Q: What is the target, and where does the binder sit?

A: It is a DUF2507 domain-containing protein from Bacillales. The site is a stretch of strands mixing hydrophobic and charged side chains, bordered by helix and loop residues. All structures and outcomes here are computed predictions, and none is a measurement.

Q: The target sequence is: MEGYKMKTIPTFGYEIIRDHLLPSILGKHEEDVLYWAGKEIARKFPLFSMDELPSFFMEAGWGQLVLEKETKDELHYILLTTEELPLNIVQRCFRLEAGFLAEQKQKQLGYLTECYEEKDNDKHVVKFTLKWDLKEKI

The starting design, a 92-residue minibinder, is: SLRPEDFPSPEEYKRAVQFQEGMPILEYLATDMADKAGAANPREFLADPENFAAFIDQLLRGLKSQGLSEAEARELIAELLASPEHAEFLAQ

Folding the sequences together gives this model.
């Protein structure tokens, strides 16, 4: 990794945009627009493999992404907060991350892929389930 | 937060980052697996050899998803389990 002199911004600035500005602007459309926007980000920043996801998430300020389980038609990730990247799990809409994950997997796999997120407030994590349909080739 | 200039070498910085990132994975998995098994706490859950083996398998998978090789992940697991941070976690 290069970028020792990488520019940083206060996490509060990211939080203003992500947790206050976008919800205010998008209102009731926040979930659908962010899911679409996540897919657009994946198209602009295509990864070569799913192994690059944790680095991308940390660099984007999205959290520590960890693969929990993989099956024939599903991938299960957990998103952890860290001391250095506290996540506002209660307030934040994670459809952005879900859309990014769905598009990245779909591009690499070639089958219609969707991603569902679930907040686990007790454990302070977000769970992502990627699911693809082996009958729907793209 | 960890800074590369605070370490004698890039290798020591890398190991410190791996440890910092690995401990939350360990704590989450131990807690989640204990909860799903109906154990009172992670210490009780992990005292059973079969539970401990399952936990190690899942921890290995989680660490490898962070980009570590199998050898790197196994070495880190040993360091995490031996750490004061792990002991403090189990003492809760």
């Amino acid at each position: 990794m290069e970028g020792y002199k990488m520019k940083t911004i206060p996490t509060f600035g990211y939080e203003i945009i992500r947790d206050h500005l976008l919800p205010s602007i998008l209102g009731k459309h926040e979930e659908d627009v962010l899911y679409w926007a996540g897919k657009e980000i994946a198209r602009k920043f295509p990864l070569f493999s799913m192994d690059e996801l944790p680095s991308f998430f940390m660099e984007a300020g999205w959290g520590q992404l960890v693969l929990e389980k993989e099956t024939k038609d599903e991938l299960h990730y957990i998103l952890l907060t860290t001391e250095e990247l506290p996540l506002n799990i209660v307030q934040r809409c994670f459809r952005l991350e879900a859309g990014f994950l769905a598009e990245q997997k779909q591009k690499q796999l070639g089958y219609l892929t969707e991603c569902y997120e679930e907040k686990d407030n007790d454990k302070h994590v977000v769970k992502f389930t990627l699911k693809w349909d082996l009958k729907e080739k793209i | 937060s960890l800074r590369p200039e605070d370490f004698p070498s890039p290798e020591e910085y890398k190991r410190a980052v791996q440890f910092q990132e690995g401990m939350p994975i360990l704590e989450y998995l131990a807690t989640d697996m204990a909860d799903k098994a109906g154990a009172a706490n992670p210490r009780e859950f992990l005292a059973d050899p079969e539970n401990f083996a399952a936990f190690i398998d899942q921890l290995l998978r989680g660490l490898k998803s962070q980009g570590l090789s199998e050898a790197e992940a196994r070495e880190l697991i040993a360091e995490l389990l031996a750490s004061p941070e792990h002991a403090e976690f189990l003492a809760q």

Binder R61, in helix 3, grazes target L67, E68, K69 and E70. What does R61E do?

A: It gives a poorer predicted binder, with no reliable placement on the target. The new carboxylate may be repelled by target E68 and E70.

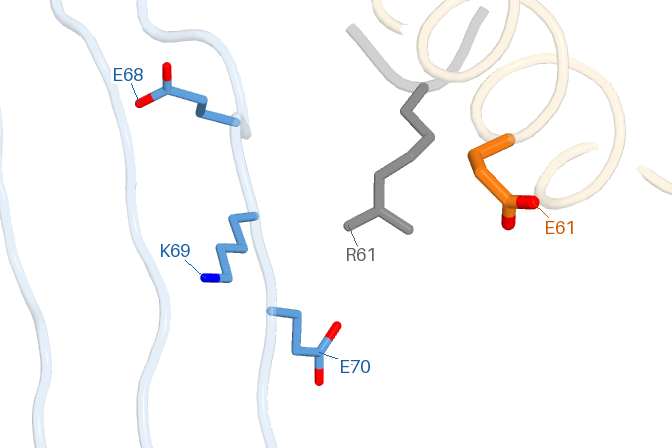
R61E laid onto the earlier pose near target E68, K69 and E70, with the old side chain gray, the new one orange and target residues blue. Dashes in these pictures mark polar contacts in a single prediction; some don't hold up in repeat predictions, and the text doesn't count them.

Q: And N51G, at a helix 3 position with no steady target contact?

A: The variant is a poorer predicted binder, and its pose is uncertain. Contacts don't explain this, though glycine may destabilize the helix.

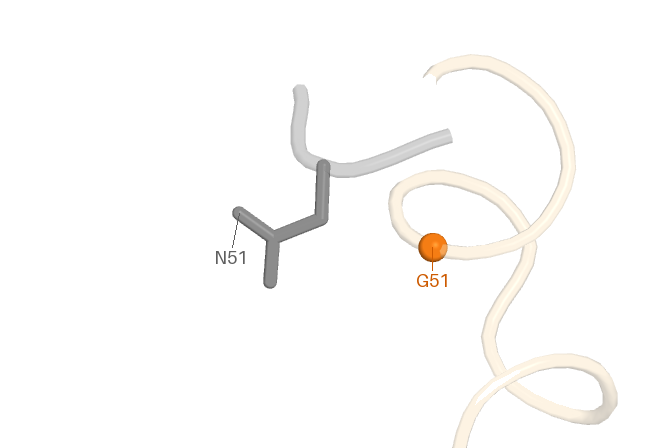
N51G, with no target residue close enough to draw.

Q: Binder Q58, also in helix 3, brushes target E68. How does Q58Y fare?

A: It is a poorer predicted binder and finds no convincing pose. An aromatic ring may be too bulky here.

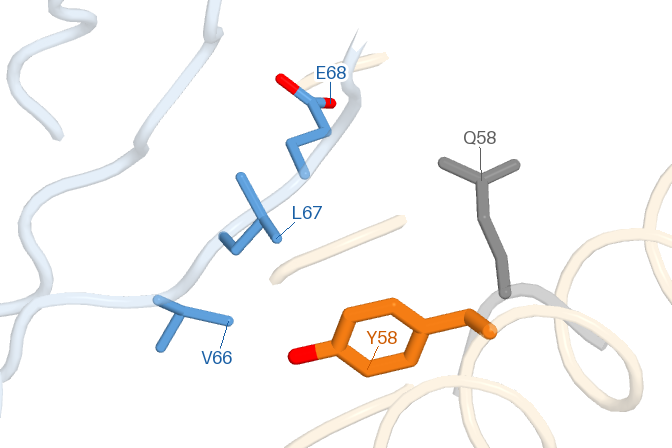
Q58Y laid onto the earlier pose near target V66, L67 and E68.

Q: In helix 3, binder Q66 hydrogen-bonds to target Q64 and the backbone of L65. What about Q66M?

A: A poorer predicted binder results, without a dependable pose. Methionine cannot reproduce the amide's hydrogen bonds, which may contribute.

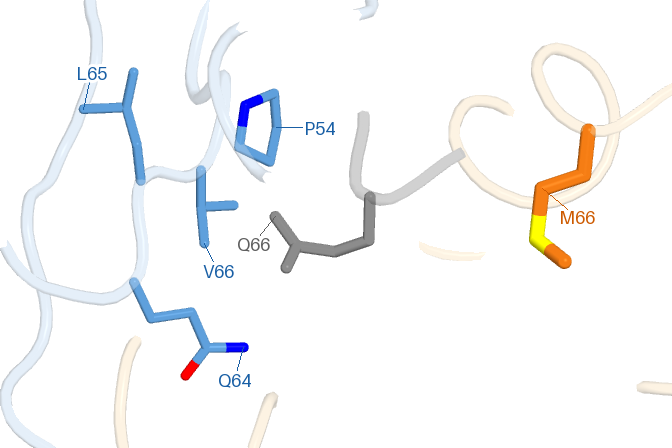
Q66M laid onto the earlier pose near target P54, Q64, L65 and V66.

Q: Binder D35, in helix 1, forms a salt bridge with target K123. What follows from D35Q?

A: This is a poorer predicted binder whose placement is unresolved. The negative charge facing that lysine probably matters.

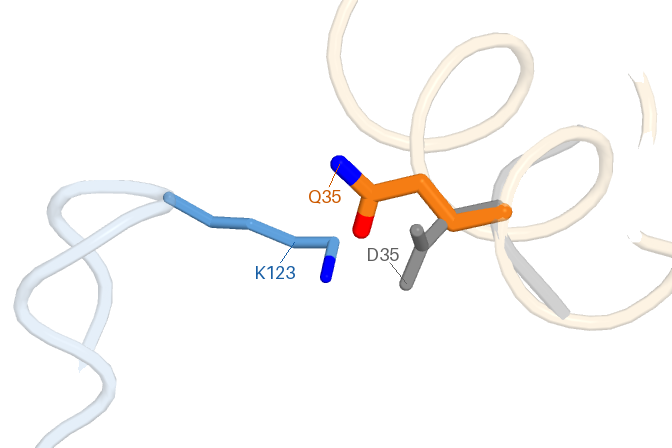
D35Q laid onto the earlier pose near target K123.

Q: Binder E21, in helix 1, hydrogen-bonds through its backbone to target Q64. What does E21R do?

A: It makes a far better predicted binder and becomes the working design. R21 keeps the backbone bond, rests against target M58 and forms a salt bridge with E84, while binder I25 gains contact with target Q64 and L80. Arginine seems to supply both a complementary charge and a long stem for packing.

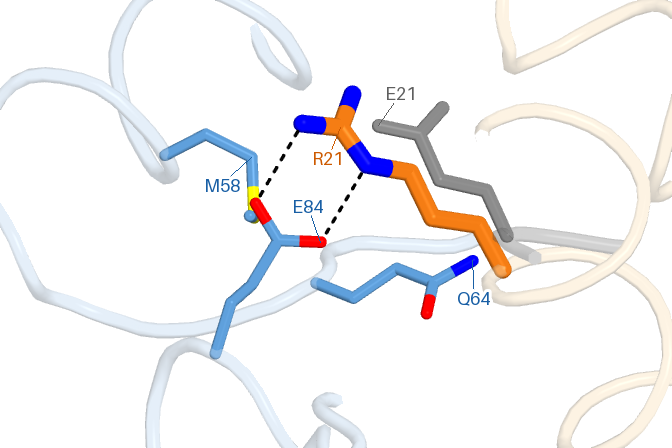
E21R with target M58, Q64 and E84.

Q: With R21 now engaging target M58, Q64 and E84, how does R21Q compare?

A: It is a poorer predicted binder, so R21 stays. Glutamine retains only the backbone bond, and binder I25 loses target Q64. Binder D32 gains a salt bridge with target K123, while binder K36 nears the like-charged target K127. Arginine apparently contributes more than the removal of an acid.

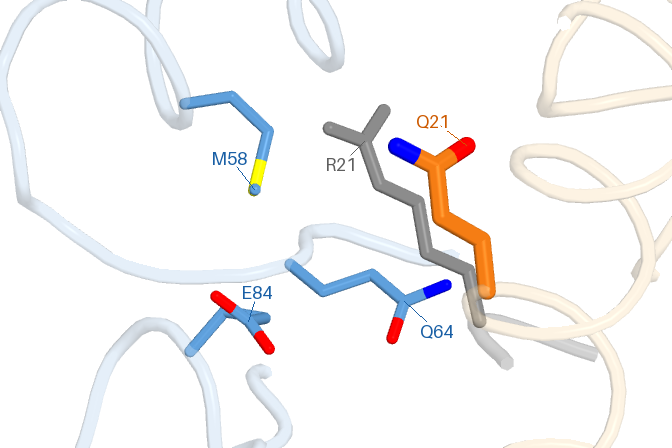
R21Q with target M58, Q64 and E84.

Q: In this working design, binder Q66 bonds to the backbone of target L65. What does Q66M do here?

A: Again the variant is a poorer predicted binder. Methionine lies against target Q64 and V66, while binder I25 loses target L80. A long nonpolar side chain seems ill suited to this spot beside the target's backbone.

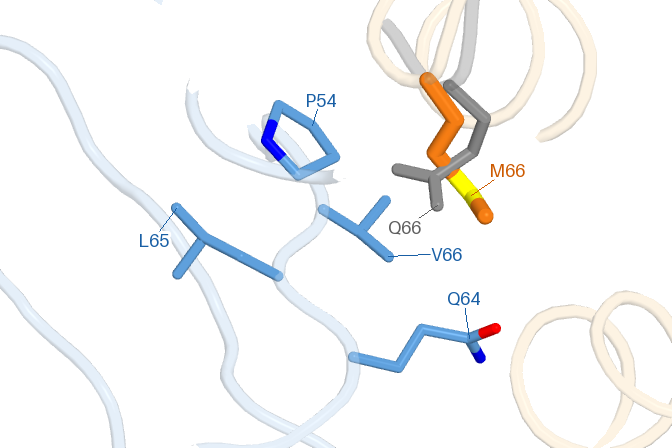
Q66M with target P54, Q64, L65 and V66.

Q: Binder Q58 now hydrogen-bonds to the backbone of target E68. And Q58F?

A: That yields a far poorer predicted binder, with no trustworthy pose. Together with tyrosine, it suggests that large rings fit badly here.

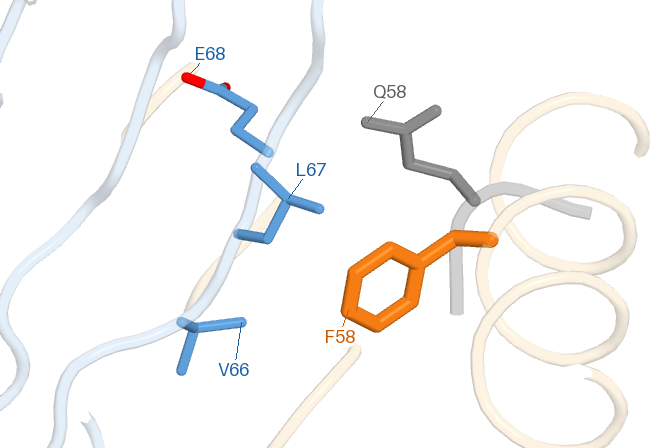
Q58F laid onto the earlier pose near target V66, L67 and E68.

Q: What about P4V, at a binder loop position with no lasting target contact?

A: Predicted binding is about the same. Valine makes no steady contact either, and the working design keeps P4.

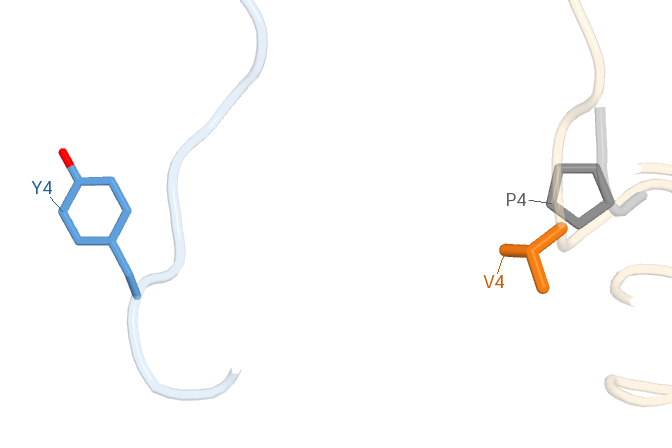
P4V with target Y4.

Q: Binder R61 now only skims target E68. How does R61L do?

A: It is a better predicted binder, and the mutation is carried forward. Leucine only lightly touches target L67, E68 and K69, so contacts explain little. A nonpolar, helix-friendly residue may suit the neighborhood of target L67 better than arginine or glutamate.

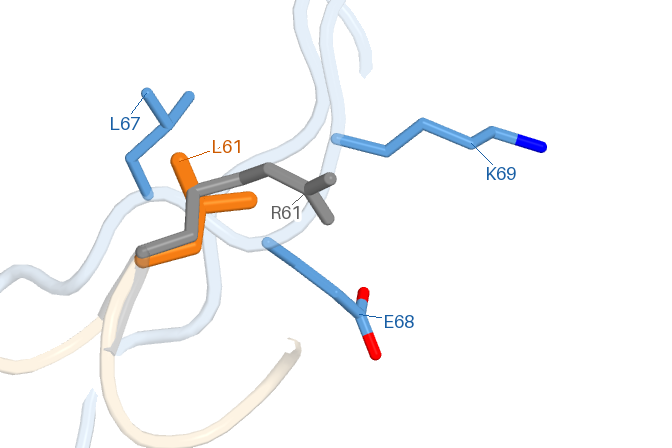
R61L with target L67, E68 and K69.

Q: What happens with Q58A, given that glutamine's bond to the backbone of target E68?

A: The variant is a comparable predicted binder, and Q58 stays. Alanine has no steady contact, but binder L61 settles against target L67 and binder D32 pairs with target K123. The bond looks dispensable, pointing to bulk as the trouble with the aromatics.

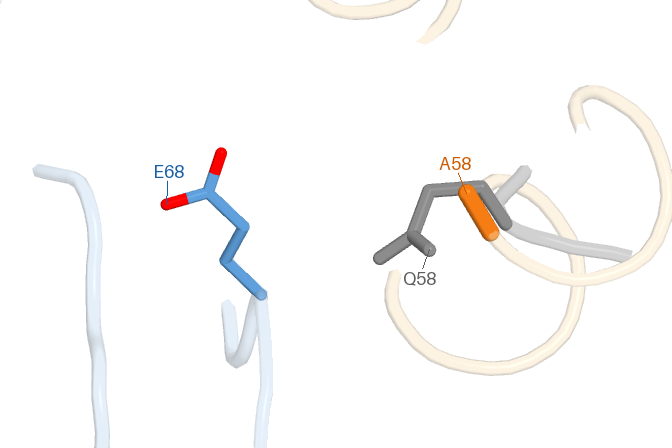
Q58A with target E68.

Q: Binder D32, in helix 1, lies against target K123 and near the like-charged E68. What does D32R do?

A: It produces a far poorer predicted binder. R32 forms a salt bridge with target E68 but approaches the positive K127. Although binder Q66 gains target P54, binder Q20, R21 and I25 lose their links to target E83, E84 and Q64, respectively. The new pairing may pull helix 1 away from more useful contacts.

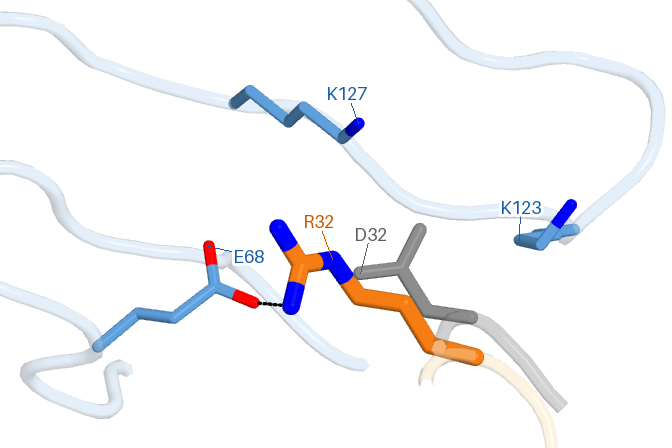
D32R with target E68, K123 and K127.

Q: Binder Q66 currently bonds to target Q64 and the L65 backbone. How about Q66S?

A: Serine makes it a poorer predicted binder. It merely grazes target P54 and is probably too small to fill the space.

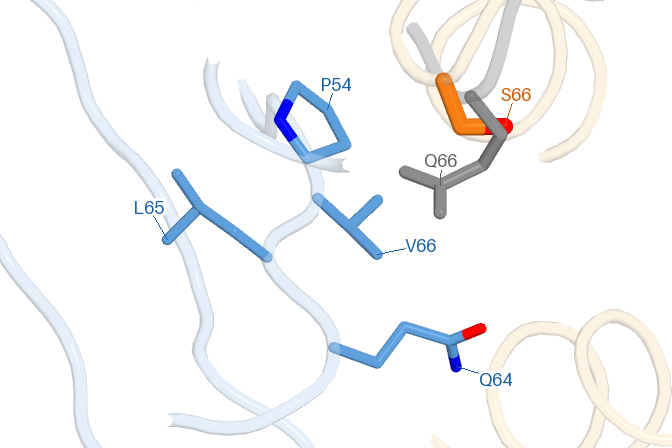
Q66S with target P54, Q64, L65 and V66.

Q: Binder L29, in helix 1, has no consistent target contact. What comes of L29F?

A: A better predicted binder, which becomes the working design. The ring lies against target V66, E68 and I78, apparently reaching strand surface that leucine misses. Binder L61 also gains packing with target L67, and binder Q66 with target P54.

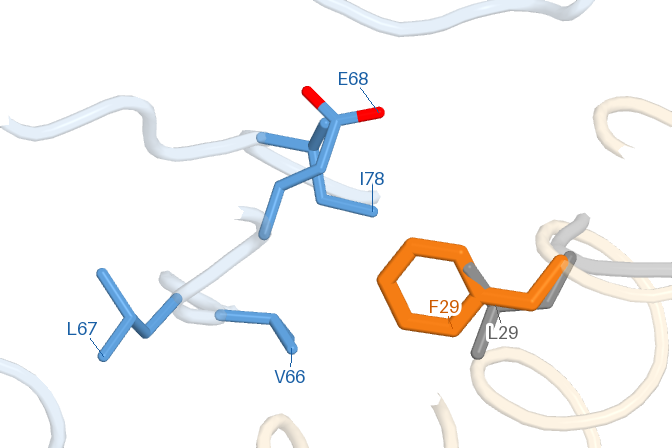
L29F with target V66, L67, E68 and I78.

Q: Binder Q20, in helix 1, brushes target E83 and E84. And Q20N?

A: Predicted binding hardly changes, so Q20 remains. Asparagine just reaches target E83, suggesting a peripheral position.

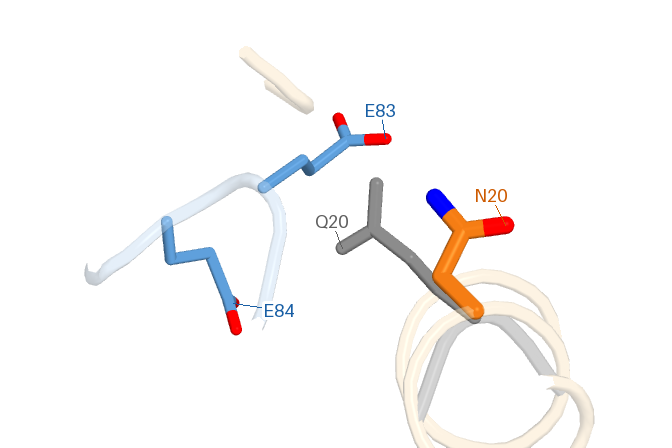
Q20N with target E83 and E84.

Q: What does G22A do, at a helix 1 position without steady target contact?

A: It gives a similar predicted binder and is not kept. Alanine makes no lasting contact either, and binder R21 loses its packing with target M58.

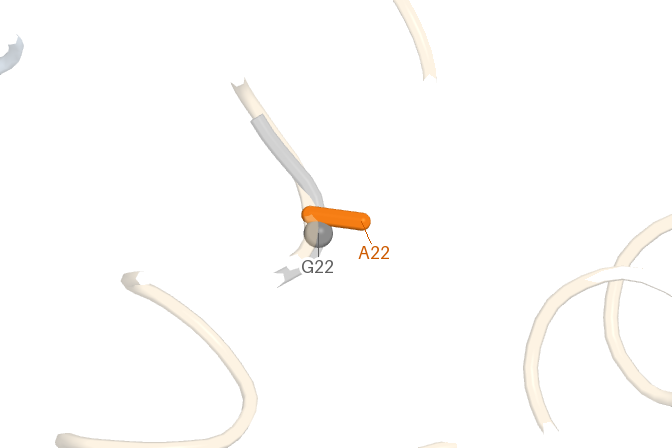
G22A, with no target residue close enough to draw.

Q: Binder R21 lies against target M58 and Q64, bonds to Q64 and pairs with E84. What does R21E do with F29 and L61 present?

A: The variant is a far poorer predicted binder, lacking a reliable pose. Those hydrophobic residues apparently cannot compensate for an acid facing target E84.

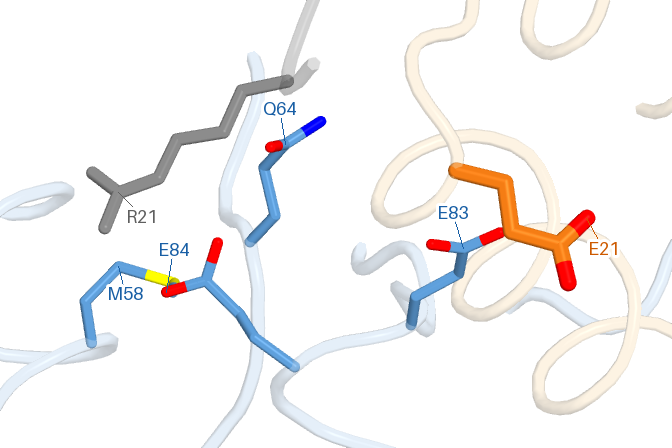
R21E laid onto the earlier pose near target M58, Q64, E83 and E84.

Q: Binder Q66 now rests on target P54 and bonds to the L65 backbone. What about Q66T?

A: As a predicted binder it is about equal, and Q66 stays. Threonine lightly touches target P54, L65 and V66; binder Q20 gains packing with target E83, while binder R21 loses target M58. The backbone bond thus seems inessential in this design. Contacts don't explain why threonine is tolerated when serine and methionine are not, and those variants also lack F29.

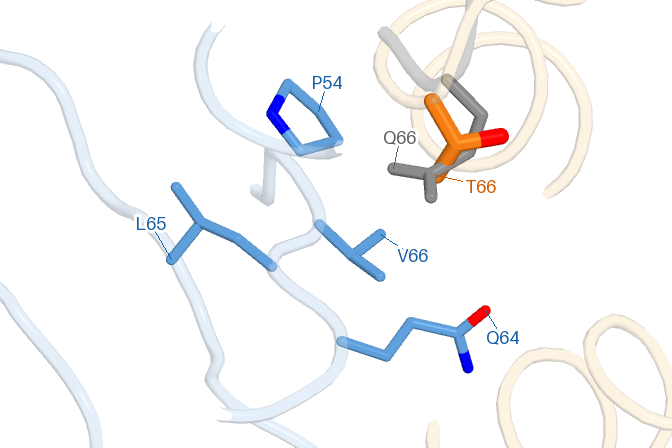
Q66T with target P54, Q64, L65 and V66.

Q: Which design is best overall?

A: E21R+L29F+R61L is a far better predicted binder than the start, with a confidently modelled interface.

Its sequence is: SLRPEDFPSPEEYKRAVQFQRGMPILEYFATDMADKAGAANPREFLADPENFAAFIDQLLLGLKSQGLSEAEARELIAELLASPEHAEFLAQ

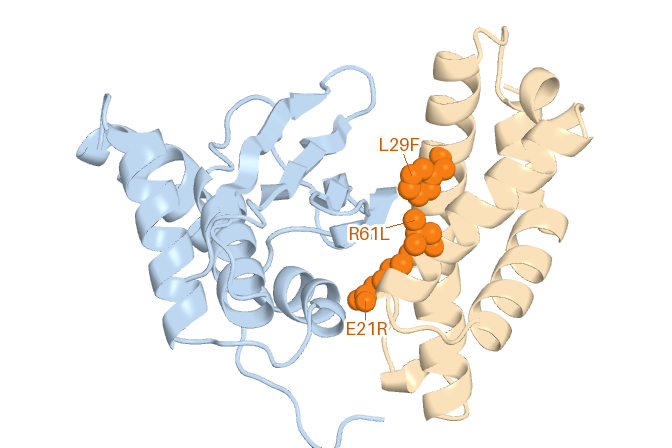
The final complex, with the target pale blue, the binder pale orange and the side chains of E21R+L29F+R61L as orange spheres.

Q: What does this target want from a binder?

A: In helix 1, the predictions favor arginine at 21 above all, reaching target M58 and E84. Hydrophobic binder residues I25, Y28 and F29 cover target V66, I78, L80 and V125, though only position 29 is varied. An acid is favored at binder position 35, facing target K123.

In helix 3, they favor leucine at 61 beside target L67, whose backbone also bonds to binder S65. Binder position 66 accepts glutamine or threonine, and 58 glutamine or alanine.

The predictions disfavor glutamate at binder positions 21 and 61, glutamine at 21 and 35, arginine at 32, glycine at 51, aromatic rings at 58, and methionine or serine at 66.